# Designing a nanobody against a beta-lactamase

How does a small antibody domain grip a surface where greasy side chains lie beside charged and polar ones? Covering the greasy part releases ordered water, but any polar group buried along the way needs a new partner. That is the problem posed by this site on a Bacillaceae beta-lactamase. All structures and outcomes here come from computation, and none has been measured.

Target sequence: MKIEELRDRLSNELAGCKGRASLFLEIEGSIIESNSNVVYQSASLIKLLILFEALRLIEAGKLQKDKIVTIKESDKIGDTGVLQAMKVKQLTVEDLLSLMIIVSDNSATNLLIDLIGINSINSAITMIGMKNSILQRKMLDFDAIQSGHDNFTSAADIALCLKEAVAGGSLNKHSKNTFFSFLLQQQFKEKLPFYLDDTLLKIGNKTGELPGVEHDCGIISYGKKQAFIVVLIDGLSEPESGKTAIRQIGKHVNRFITGISTETDHI

Starting nanobody: DVQLQASGGGSVQAGGSLRLSCVASQNISNFLLMGWYRQVPGSQRERVALILLSFIIYAGSVEGRFTISRDNAKNSIYLQMNNLKPEDSAVYYCRATHDENYWGQGTQVTVSS

This is the structural model for those sequences.
Amino acid sequence: MKIEELRDRLSNELAGCKGRASLFLEIEGSIIESNSNVVYQSASLIKLLILFEALRLIEAGKLQKDKIVTIKESDKIGDTGVLQAMKVKQLTVEDLLSLMIIVSDNSATNLLIDLIGINSINSAITMIGMKNSILQRKMLDFDAIQSGHDNFTSAADIALCLKEAVAGGSLNKHSKNTFFSFLLQQQFKEKLPFYLDDTLLKIGNKTGELPGVEHDCGIISYGKKQAFIVVLIDGLSEPESGKTAIRQIGKHVNRFITGISTETDHI
Amino acid sequence: DVQLQASGGGSVQAGGSLRLSCVASQNISNFLLMGWYRQVPGSQRERVALILLSFIIYAGSVEGRFTISRDNAKNSIYLQMNNLKPEDSAVYYCRATHDENYWGQGTQVTVSS
Repeated sequence: MKIEELRDRLSNELAGCKGRASLFLEIEGSIIESNSNVVYQSASLIKLLILFEALRLIEAGKLQKDKIVTIKESDKIGDTGVLQAMKVKQLTVEDLLSLMIIVSDNSATNLLIDLIGINSINSAITMIGMKNSILQRKMLDFDAIQSGHDNFTSAADIALCLKEAVAGGSLNKHSKNTFFSFLLQQQFKEKLPFYLDDTLLKIGNKTGELPGVEHDCGIISYGKKQAFIVVLIDGLSEPESGKTAIRQIGKHVNRFITGISTETDHI
Repeated sequence: DVQLQASGGGSVQAGGSLRLSCVASQNISNFLLMGWYRQVPGSQRERVALILLSFIIYAGSVEGRFTISRDNAKNSIYLQMNNLKPEDSAVYYCRATHDENYWGQGTQVTVSS
């Protein structure tokens, strides 16, 4: 498959989507974009910026990965993650980062926001050049959402974050490897990674979901190459429509990289 | 109140294998996390492998070479270390967390060229 055929296949998937979709793909020196600067609610993709800033602070010695964080019952919120169901009263910063990324734990996320600070995270957003992105609320702050103080991003901005985190100058080699390692240990693999061949590819991803919103983004490592992909979809009446579109995008990317058809897996 | 006893360390040539064991003084079936950390003198303790509920997490440097497992009937966790490298030389500590963090006393692993 040549890059122009990939572009056409991805364009068809986006056109068939029953929501508002955007795409950024950087692969083998080519960039394929669709509405990549359009602003979306970030959902949990904003957690990538919390991880990025945490690693910057750890690298600078301003945050210790083994620092103990006390967890009060009031810190445990009833949604995505595991902490709300556990007795635990103390975890390390590294434990919280793992929970925030690999199972999108919202209690861990809000604790990390308190520890790092919204201003510190937004300074990192500005430093990366993510001009359509901002962290304005904690997880599950529905009052903030209704007053217009939500978390926003674009596909191009998430791609900048991913590229800076693993290939840019902001993090040293150890921190770059740590960032990618957290994404590789993602437990939510039903969208972008679903049709990607993990026997040939290393696939790190981060999902995002809100009512009417299905997002996924990732870093695909193969040989000495890396691909960066971001799919943002909102305006969905049915979540499965968005998830299916993201899976098909991943399938076309898999065929481009591996040359292996998965046509039988689509039936 | 939980006592952790780590064992299985020793000296081995590069490319060799070791199996670490950590035995807890009480039932571990409902613990949030159990895992292995390592420390070289003068460095911070680093996470090597972790069982977090049902999820397993490895440090990138040990991916594909190390395997963590647990045996709830024996109140034990294990670290199978294959294809050992000189940079794997460290004191290895087991950790368990229920309400508090508990640490074992450590076991020395030395890998020679």

Residues are numbered sequentially along each chain, not by an antibody scheme. Each trial edits the incumbent, meaning the best design so far, and is compared with it.

## Trial 1: L32→F

The binder's L32, in CDR1, rests on the target's M86, V88 and L91. Is L32→F predicted to enhance affinity, leave it unchanged or reduce it?

It is predicted to enhance it, and the variant becomes the incumbent. F32 keeps those contacts and also reaches the target's V82, L83 and L99. The broad ring probably covers more of this hydrophobic patch than leucine can.

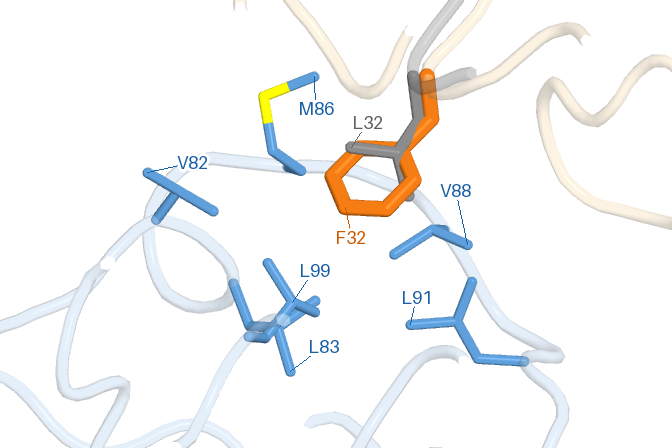
L32→F beside V82, L83, M86, V88, L91 and L99, with the old side chain gray, the new one orange and target residues blue. Each close-up shows one of several predicted models, with close polar atoms joined by dashes; the text follows the consensus of the predictions, so the two can differ.

## Trial 2: D99→L

The binder's D99, in CDR3, makes a backbone-to-backbone hydrogen bond with the target's K89. Would the D99→L variant be expected to bind less well than the incumbent?

Yes, far less well, and the edit is dropped. No reliable bound pose emerges. Leucine has the same backbone groups, so the contact alone does not explain this; a bulky, greasy side chain may disturb the loop.

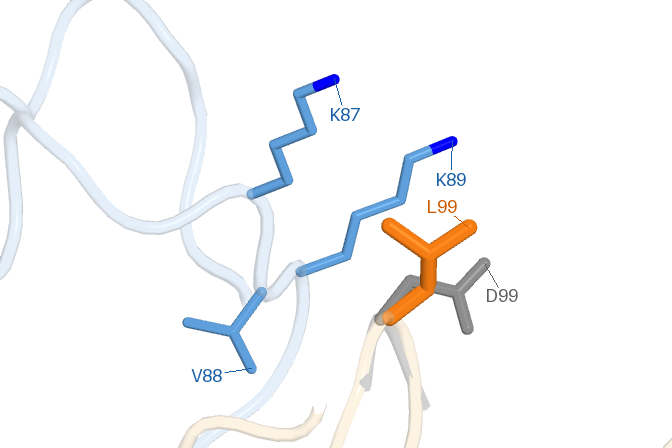
D99→L near the target's K87, V88 and K89.

## Trial 3: L52→S

The binder's L52, in CDR2, lies against the target's L99. True or false: the L52→S variant is predicted to bind less tightly than the incumbent.

True, by a wide margin, so L52 stays. The complex can no longer be modelled with confidence. Short, polar serine likely leaves a gap beside a helical leucine that needs nonpolar cover.

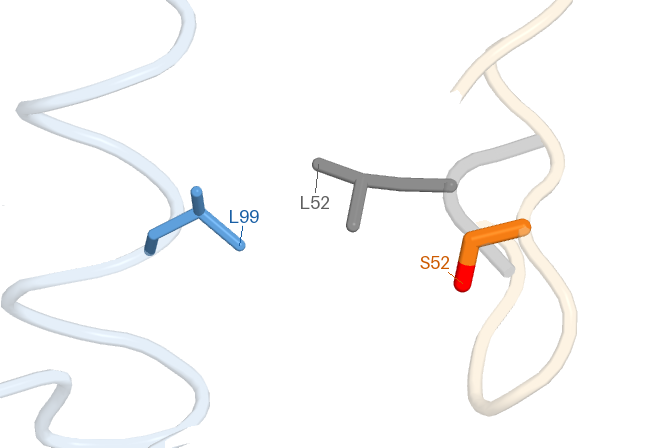
L52→S beside the target's L99.

## Trial 4: I56→A

The binder's I56, in CDR2, only grazes the target's Q185. Is the predicted effect of I56→A on affinity enhancing, neutral or detrimental?

Neutral, and the incumbent stands. A56 still grazes Q185. Elsewhere, the binder's L33 gains contact with the target's D95, and its Y58 gains a backbone hydrogen bond to Q185. The isoleucine side chain seems to contribute little.

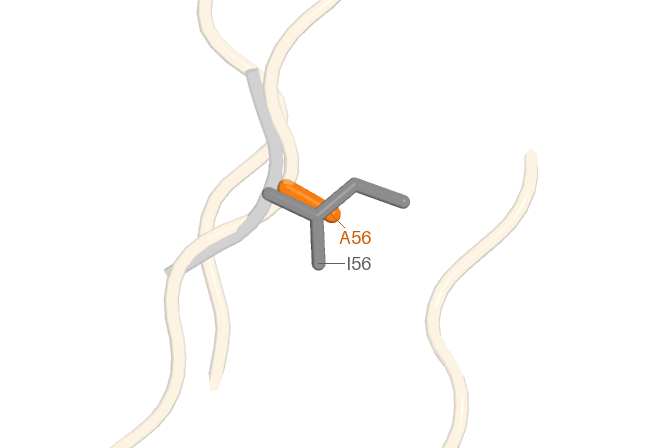
I56→A, with no target residue close enough to be drawn.

## Trial 5: L53→M and H98→N

The binder's L53, in CDR2, sits on the target's V82 and M86, while its H98, in CDR3, brushes the target's V88. Would a variant with both L53→M and H98→N be expected to bind less well?

Yes, and neither edit is kept. The new residues touch the same partners, but the binder's F32 loses the target's V82, L83 and V88. That loss may account for the decline, though it cannot be assigned to either edit alone.

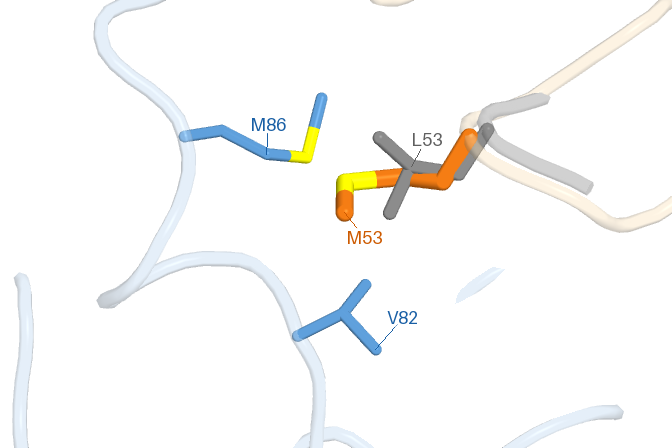
L53→M beside the target's V82 and M86.

## Trial 6: N101→R

The binder's N101, in CDR3, lightly touches the target's I68 and Q90. True or false: N101→R weakens predicted binding.

True, and severely, so N101 remains. The variant has no dependable pose. Such faint original contacts explain little, although a long, charged arginine might crowd this edge or reshape CDR3.

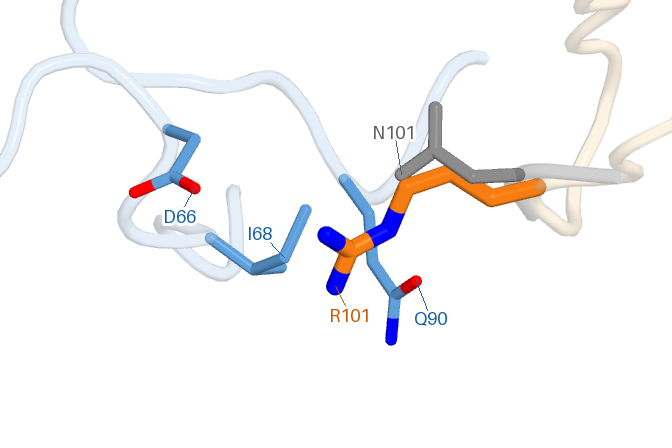
N101→R, laid onto the earlier design's pose, near the target's D66, I68 and Q90.

## Trial 7: R95→K

The binder's R95, in CDR3, forms a salt bridge with the target's D95. Should R95→K be classed as enhancing, neutral or detrimental for predicted affinity?

Strongly detrimental, and the arginine is retained. No convincing complex is found, even though the charge is preserved. Arginine reaches farther than lysine, and its flat guanidinium group can engage both carboxylate oxygens, so geometry probably matters as well as charge.

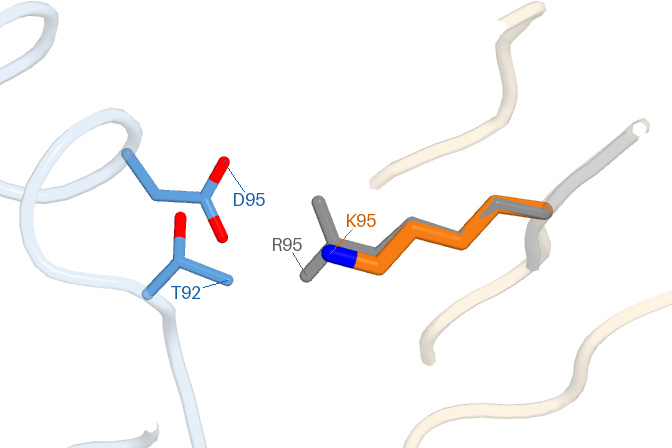
R95→K, laid onto the earlier design's pose, near the target's T92 and D95.

## Trial 8: F32→V

The binder's F32 spans the target's V82, L83, M86, V88, L91 and L99. Would the F32→V variant bind less well than the incumbent in the model?

Yes, so F32 stays. V32 holds on to M86 alone. Valine, leucine and phenylalanine are all hydrophobic, which suggests that size and reach are what distinguish them here.

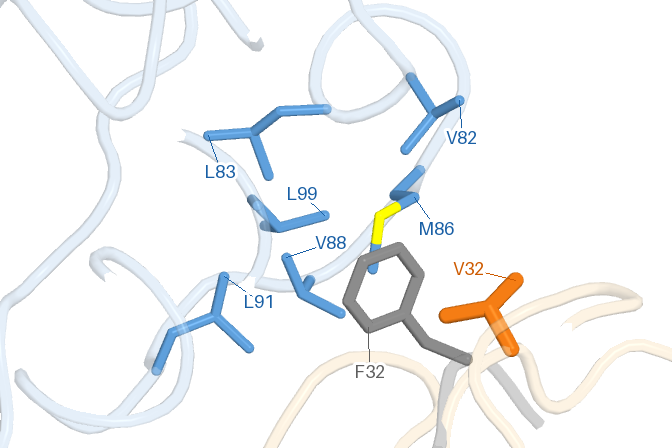
F32→V beside the target's V82, L83, M86, V88, L91 and L99.

## Trial 9: F55→L

The binder's F55, in CDR2, leans on the target's V103 and Q187. True or false: the F55→L variant is expected to bind less tightly.

True, and it is set aside. L55 keeps Q187 but loses V103, and the binder's F32 slips off the target's L99, although its Y58 gains a backbone hydrogen bond to Q185. Leucine appears too small to bridge the surface that the ring covers.

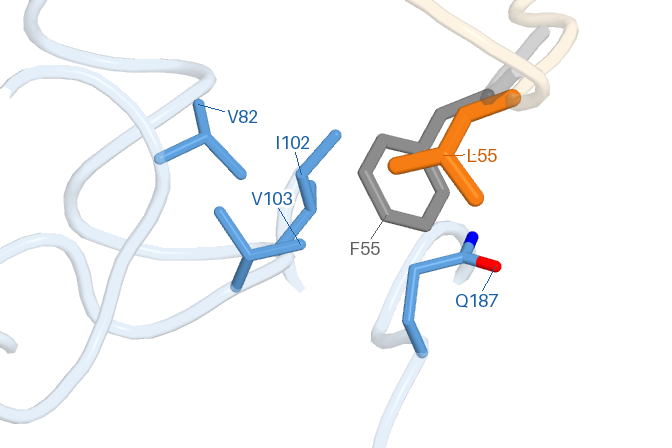
F55→L near the target's V82, I102, V103 and Q187.

## Trial 10: L33→Y

The binder's L33, in CDR1, makes only glancing contact with the target's L91 and D95. Is L33→Y computed to raise affinity, preserve it or lower it?

It lowers predicted affinity sharply and is discarded. The variant yields no trustworthy pose. Light contact need not mean spare room: this residue adjoins the binder's F32, and its shape may help seat that neighbor.

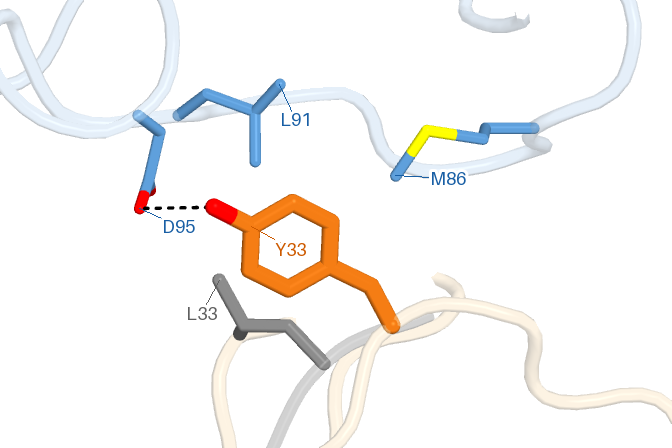
L33→Y near the target's M86, L91 and D95.

## Trial 11: L52→M

The binder's L52 contacts the target's L99. Would the L52→M variant be expected to bind less well than the incumbent?

No, it is predicted to bind better, and it becomes the incumbent. M52 keeps L99 and also lies against the target's D95. Methionine is longer and more flexible than leucine, and it plausibly follows the helix surface while supplying the nonpolar cover that serine lacks.

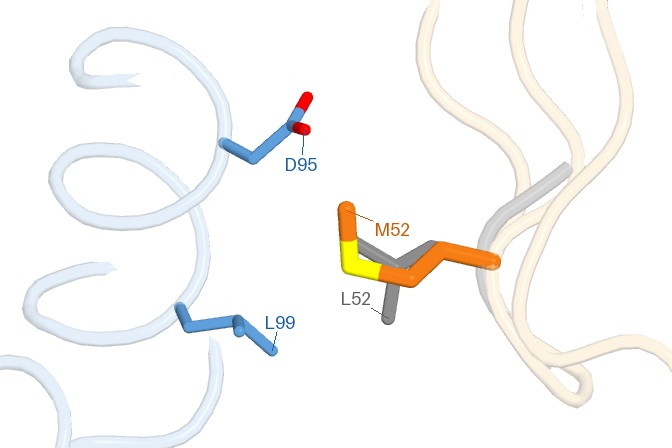
L52→M beside the target's D95 and L99.

## Trial 12: F55→Y

In the new incumbent, the binder's F55 touches the target's I102, V103 and Q187. True or false: F55→Y loosens predicted binding.

False; predicted binding is roughly equal, and F55 stays. Y55 retains V103 and Q187, though not I102. Taken with the leucine result, this suggests that the ring is the useful feature and that the hydroxyl brings no net benefit.

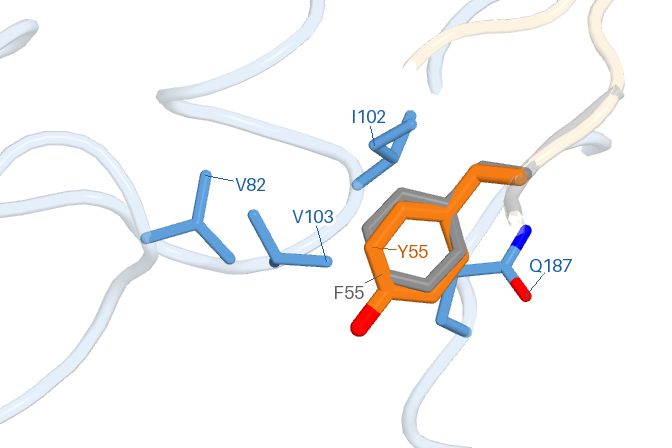
F55→Y near the target's V82, I102, V103 and Q187.

## Trial 13: D99→L

The binder's D99 now makes backbone-to-backbone hydrogen bonds with the target's K89 and Q90, and also rests against K89. In this setting, is D99→L enhancing, neutral or detrimental for predicted affinity?

Highly detrimental, and the incumbent is unchanged. Once again no pose can be trusted. The same result with a different CDR2 suggests a local problem, perhaps leucine upsetting the loop shape that backbone pairing requires.

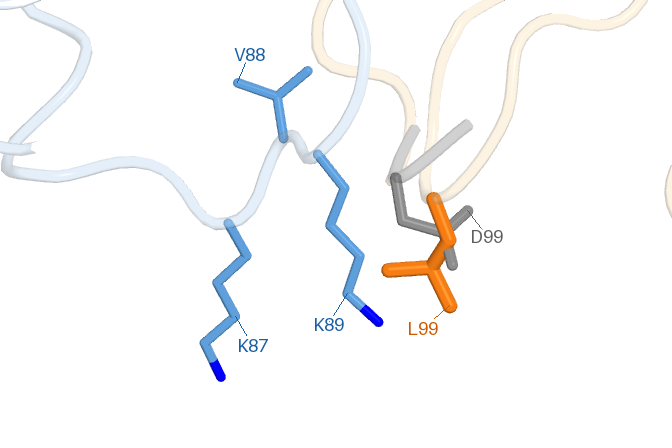
D99→L, laid onto the earlier design's pose, near the target's K87, V88 and K89.

## Trial 14: T97→V and H98→L

In CDR3, the binder's T97 skims the target's V88 and Q90, and its H98 skims V88. Would a variant with both T97→V and H98→L be predicted to bind less well?

No, it is predicted to bind better, and both edits pass into the new incumbent. The light contacts persist, and V97 now also brushes the target's L91. Nonpolar side chains may be easier to bury beside V88 and L91, but such faint contacts explain little, and neither edit can be credited separately.

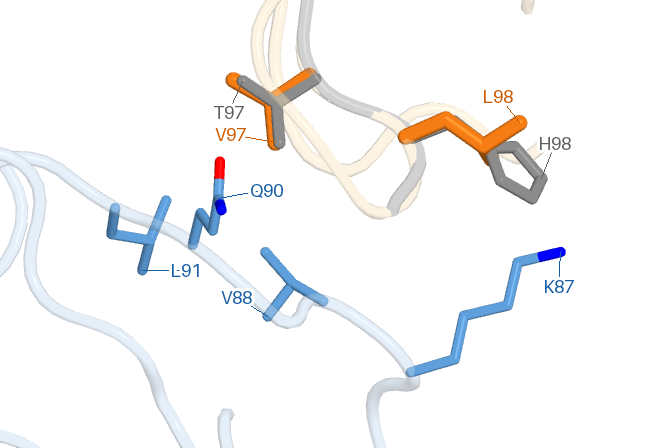
T97→V and H98→L near the target's K87, V88, Q90 and L91.

## Trial 15: L33→P

The binder's L33 still just reaches the target's L91 and D95. True or false: the L33→P variant is modelled as binding less tightly.

True, much less tightly, so L33 is kept. P33 settles on the target's M86 and V88. The binder's F31 and F32 pick up the target's K87 and its F55 picks up V82, but F32 loses V82, L83 and M86. Proline's constrained backbone probably shifts CDR1. As with tyrosine, replacing leucine may unseat the neighboring ring.

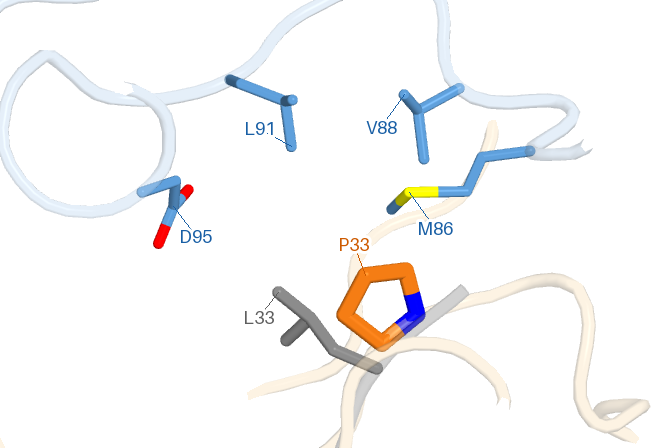
L33→P near the target's M86, V88, L91 and D95.

## Trial 16: L53→F

The binder's L53 covers the target's V82 and M86. Does L53→F improve predicted affinity, leave it as it is or harm it?

It leaves predicted affinity about the same, and L53 stays. F53 meets the same residues, so the larger ring apparently fits without finding useful new surface.

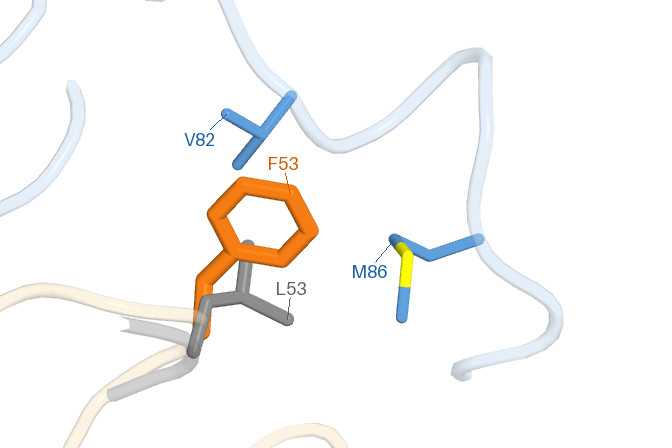
L53→F beside the target's V82 and M86.

## Trial 17: D99→S

The binder's D99 pairs its backbone with the target's K89 and Q90 and lies against K89. Would the D99→S variant be expected to bind less well?

No, about as well, and the incumbent stands. S99 preserves these contacts, while the binder's framework Q44 gains contact with the target's K65 and a hydrogen bond to its D66. The negative charge thus seems dispensable. Aspartate and serine are both small and polar, which may suit this loop where leucine does not.

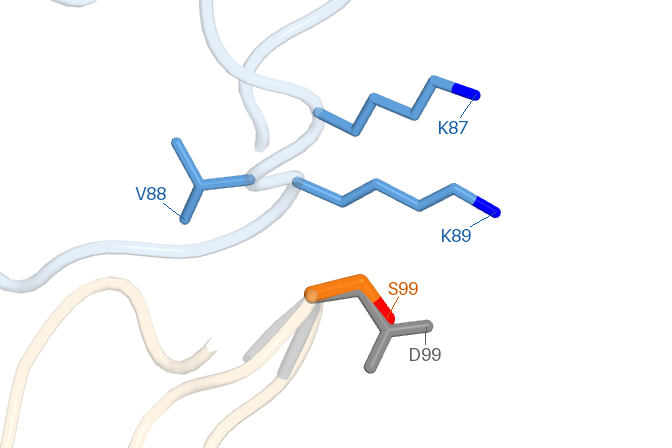
D99→S near the target's K87, V88 and K89.

## The resulting design

The best design carries L32→F, L52→M, T97→V and H98→L. It is predicted to bind far better than the starting nanobody, and its interface is modelled with confidence.

Final sequence: DVQLQASGGGSVQAGGSLRLSCVASQNISNFFLMGWYRQVPGSQRERVALIMLSFIIYAGSVEGRFTISRDNAKNSIYLQMNNLKPEDSAVYYCRAVLDENYWGQGTQVTVSS

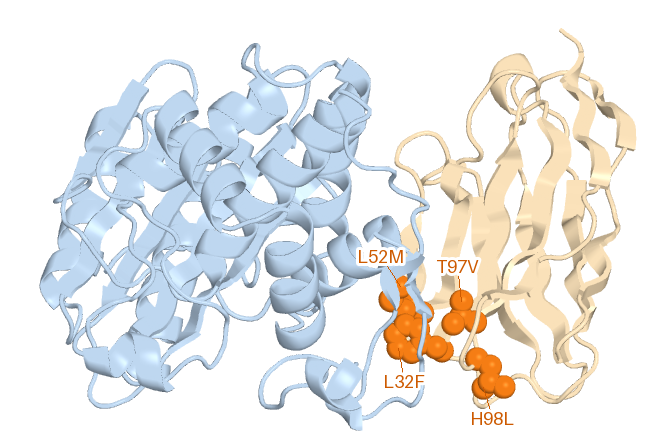
The final complex, with the target pale blue, the binder pale orange and side chains that differ from the start as orange spheres.

## What this target wants from a binder

The predictions favor broad hydrophobic cover. At binder position 32, phenylalanine spans the target's V82, L83, M86, V88, L91 and L99. Position 52 prefers a long nonpolar side chain, with methionine the best tried. Position 55 wants an aromatic ring against the target's V103 and Q187, while 53 accepts leucine or phenylalanine. Valine at 97 and leucine at 98 are favored as a pair.

Among polar contacts, the predictions favor arginine at binder position 95, facing the target's D95, and a small polar residue at 99, where the backbone pairs with the target's K89 and Q90. The binder's R47, I57, Y58 and E100 also contact the target in the final model, but are not varied in these trials.

The predictions argue against valine at binder position 32, serine at 52, leucine at 55 or 99, and lysine at 95. They also warn against treating every lightly touching residue as free to change: position 56 tolerates alanine, but tyrosine or proline at 33 and arginine at 101 are all strongly disfavored.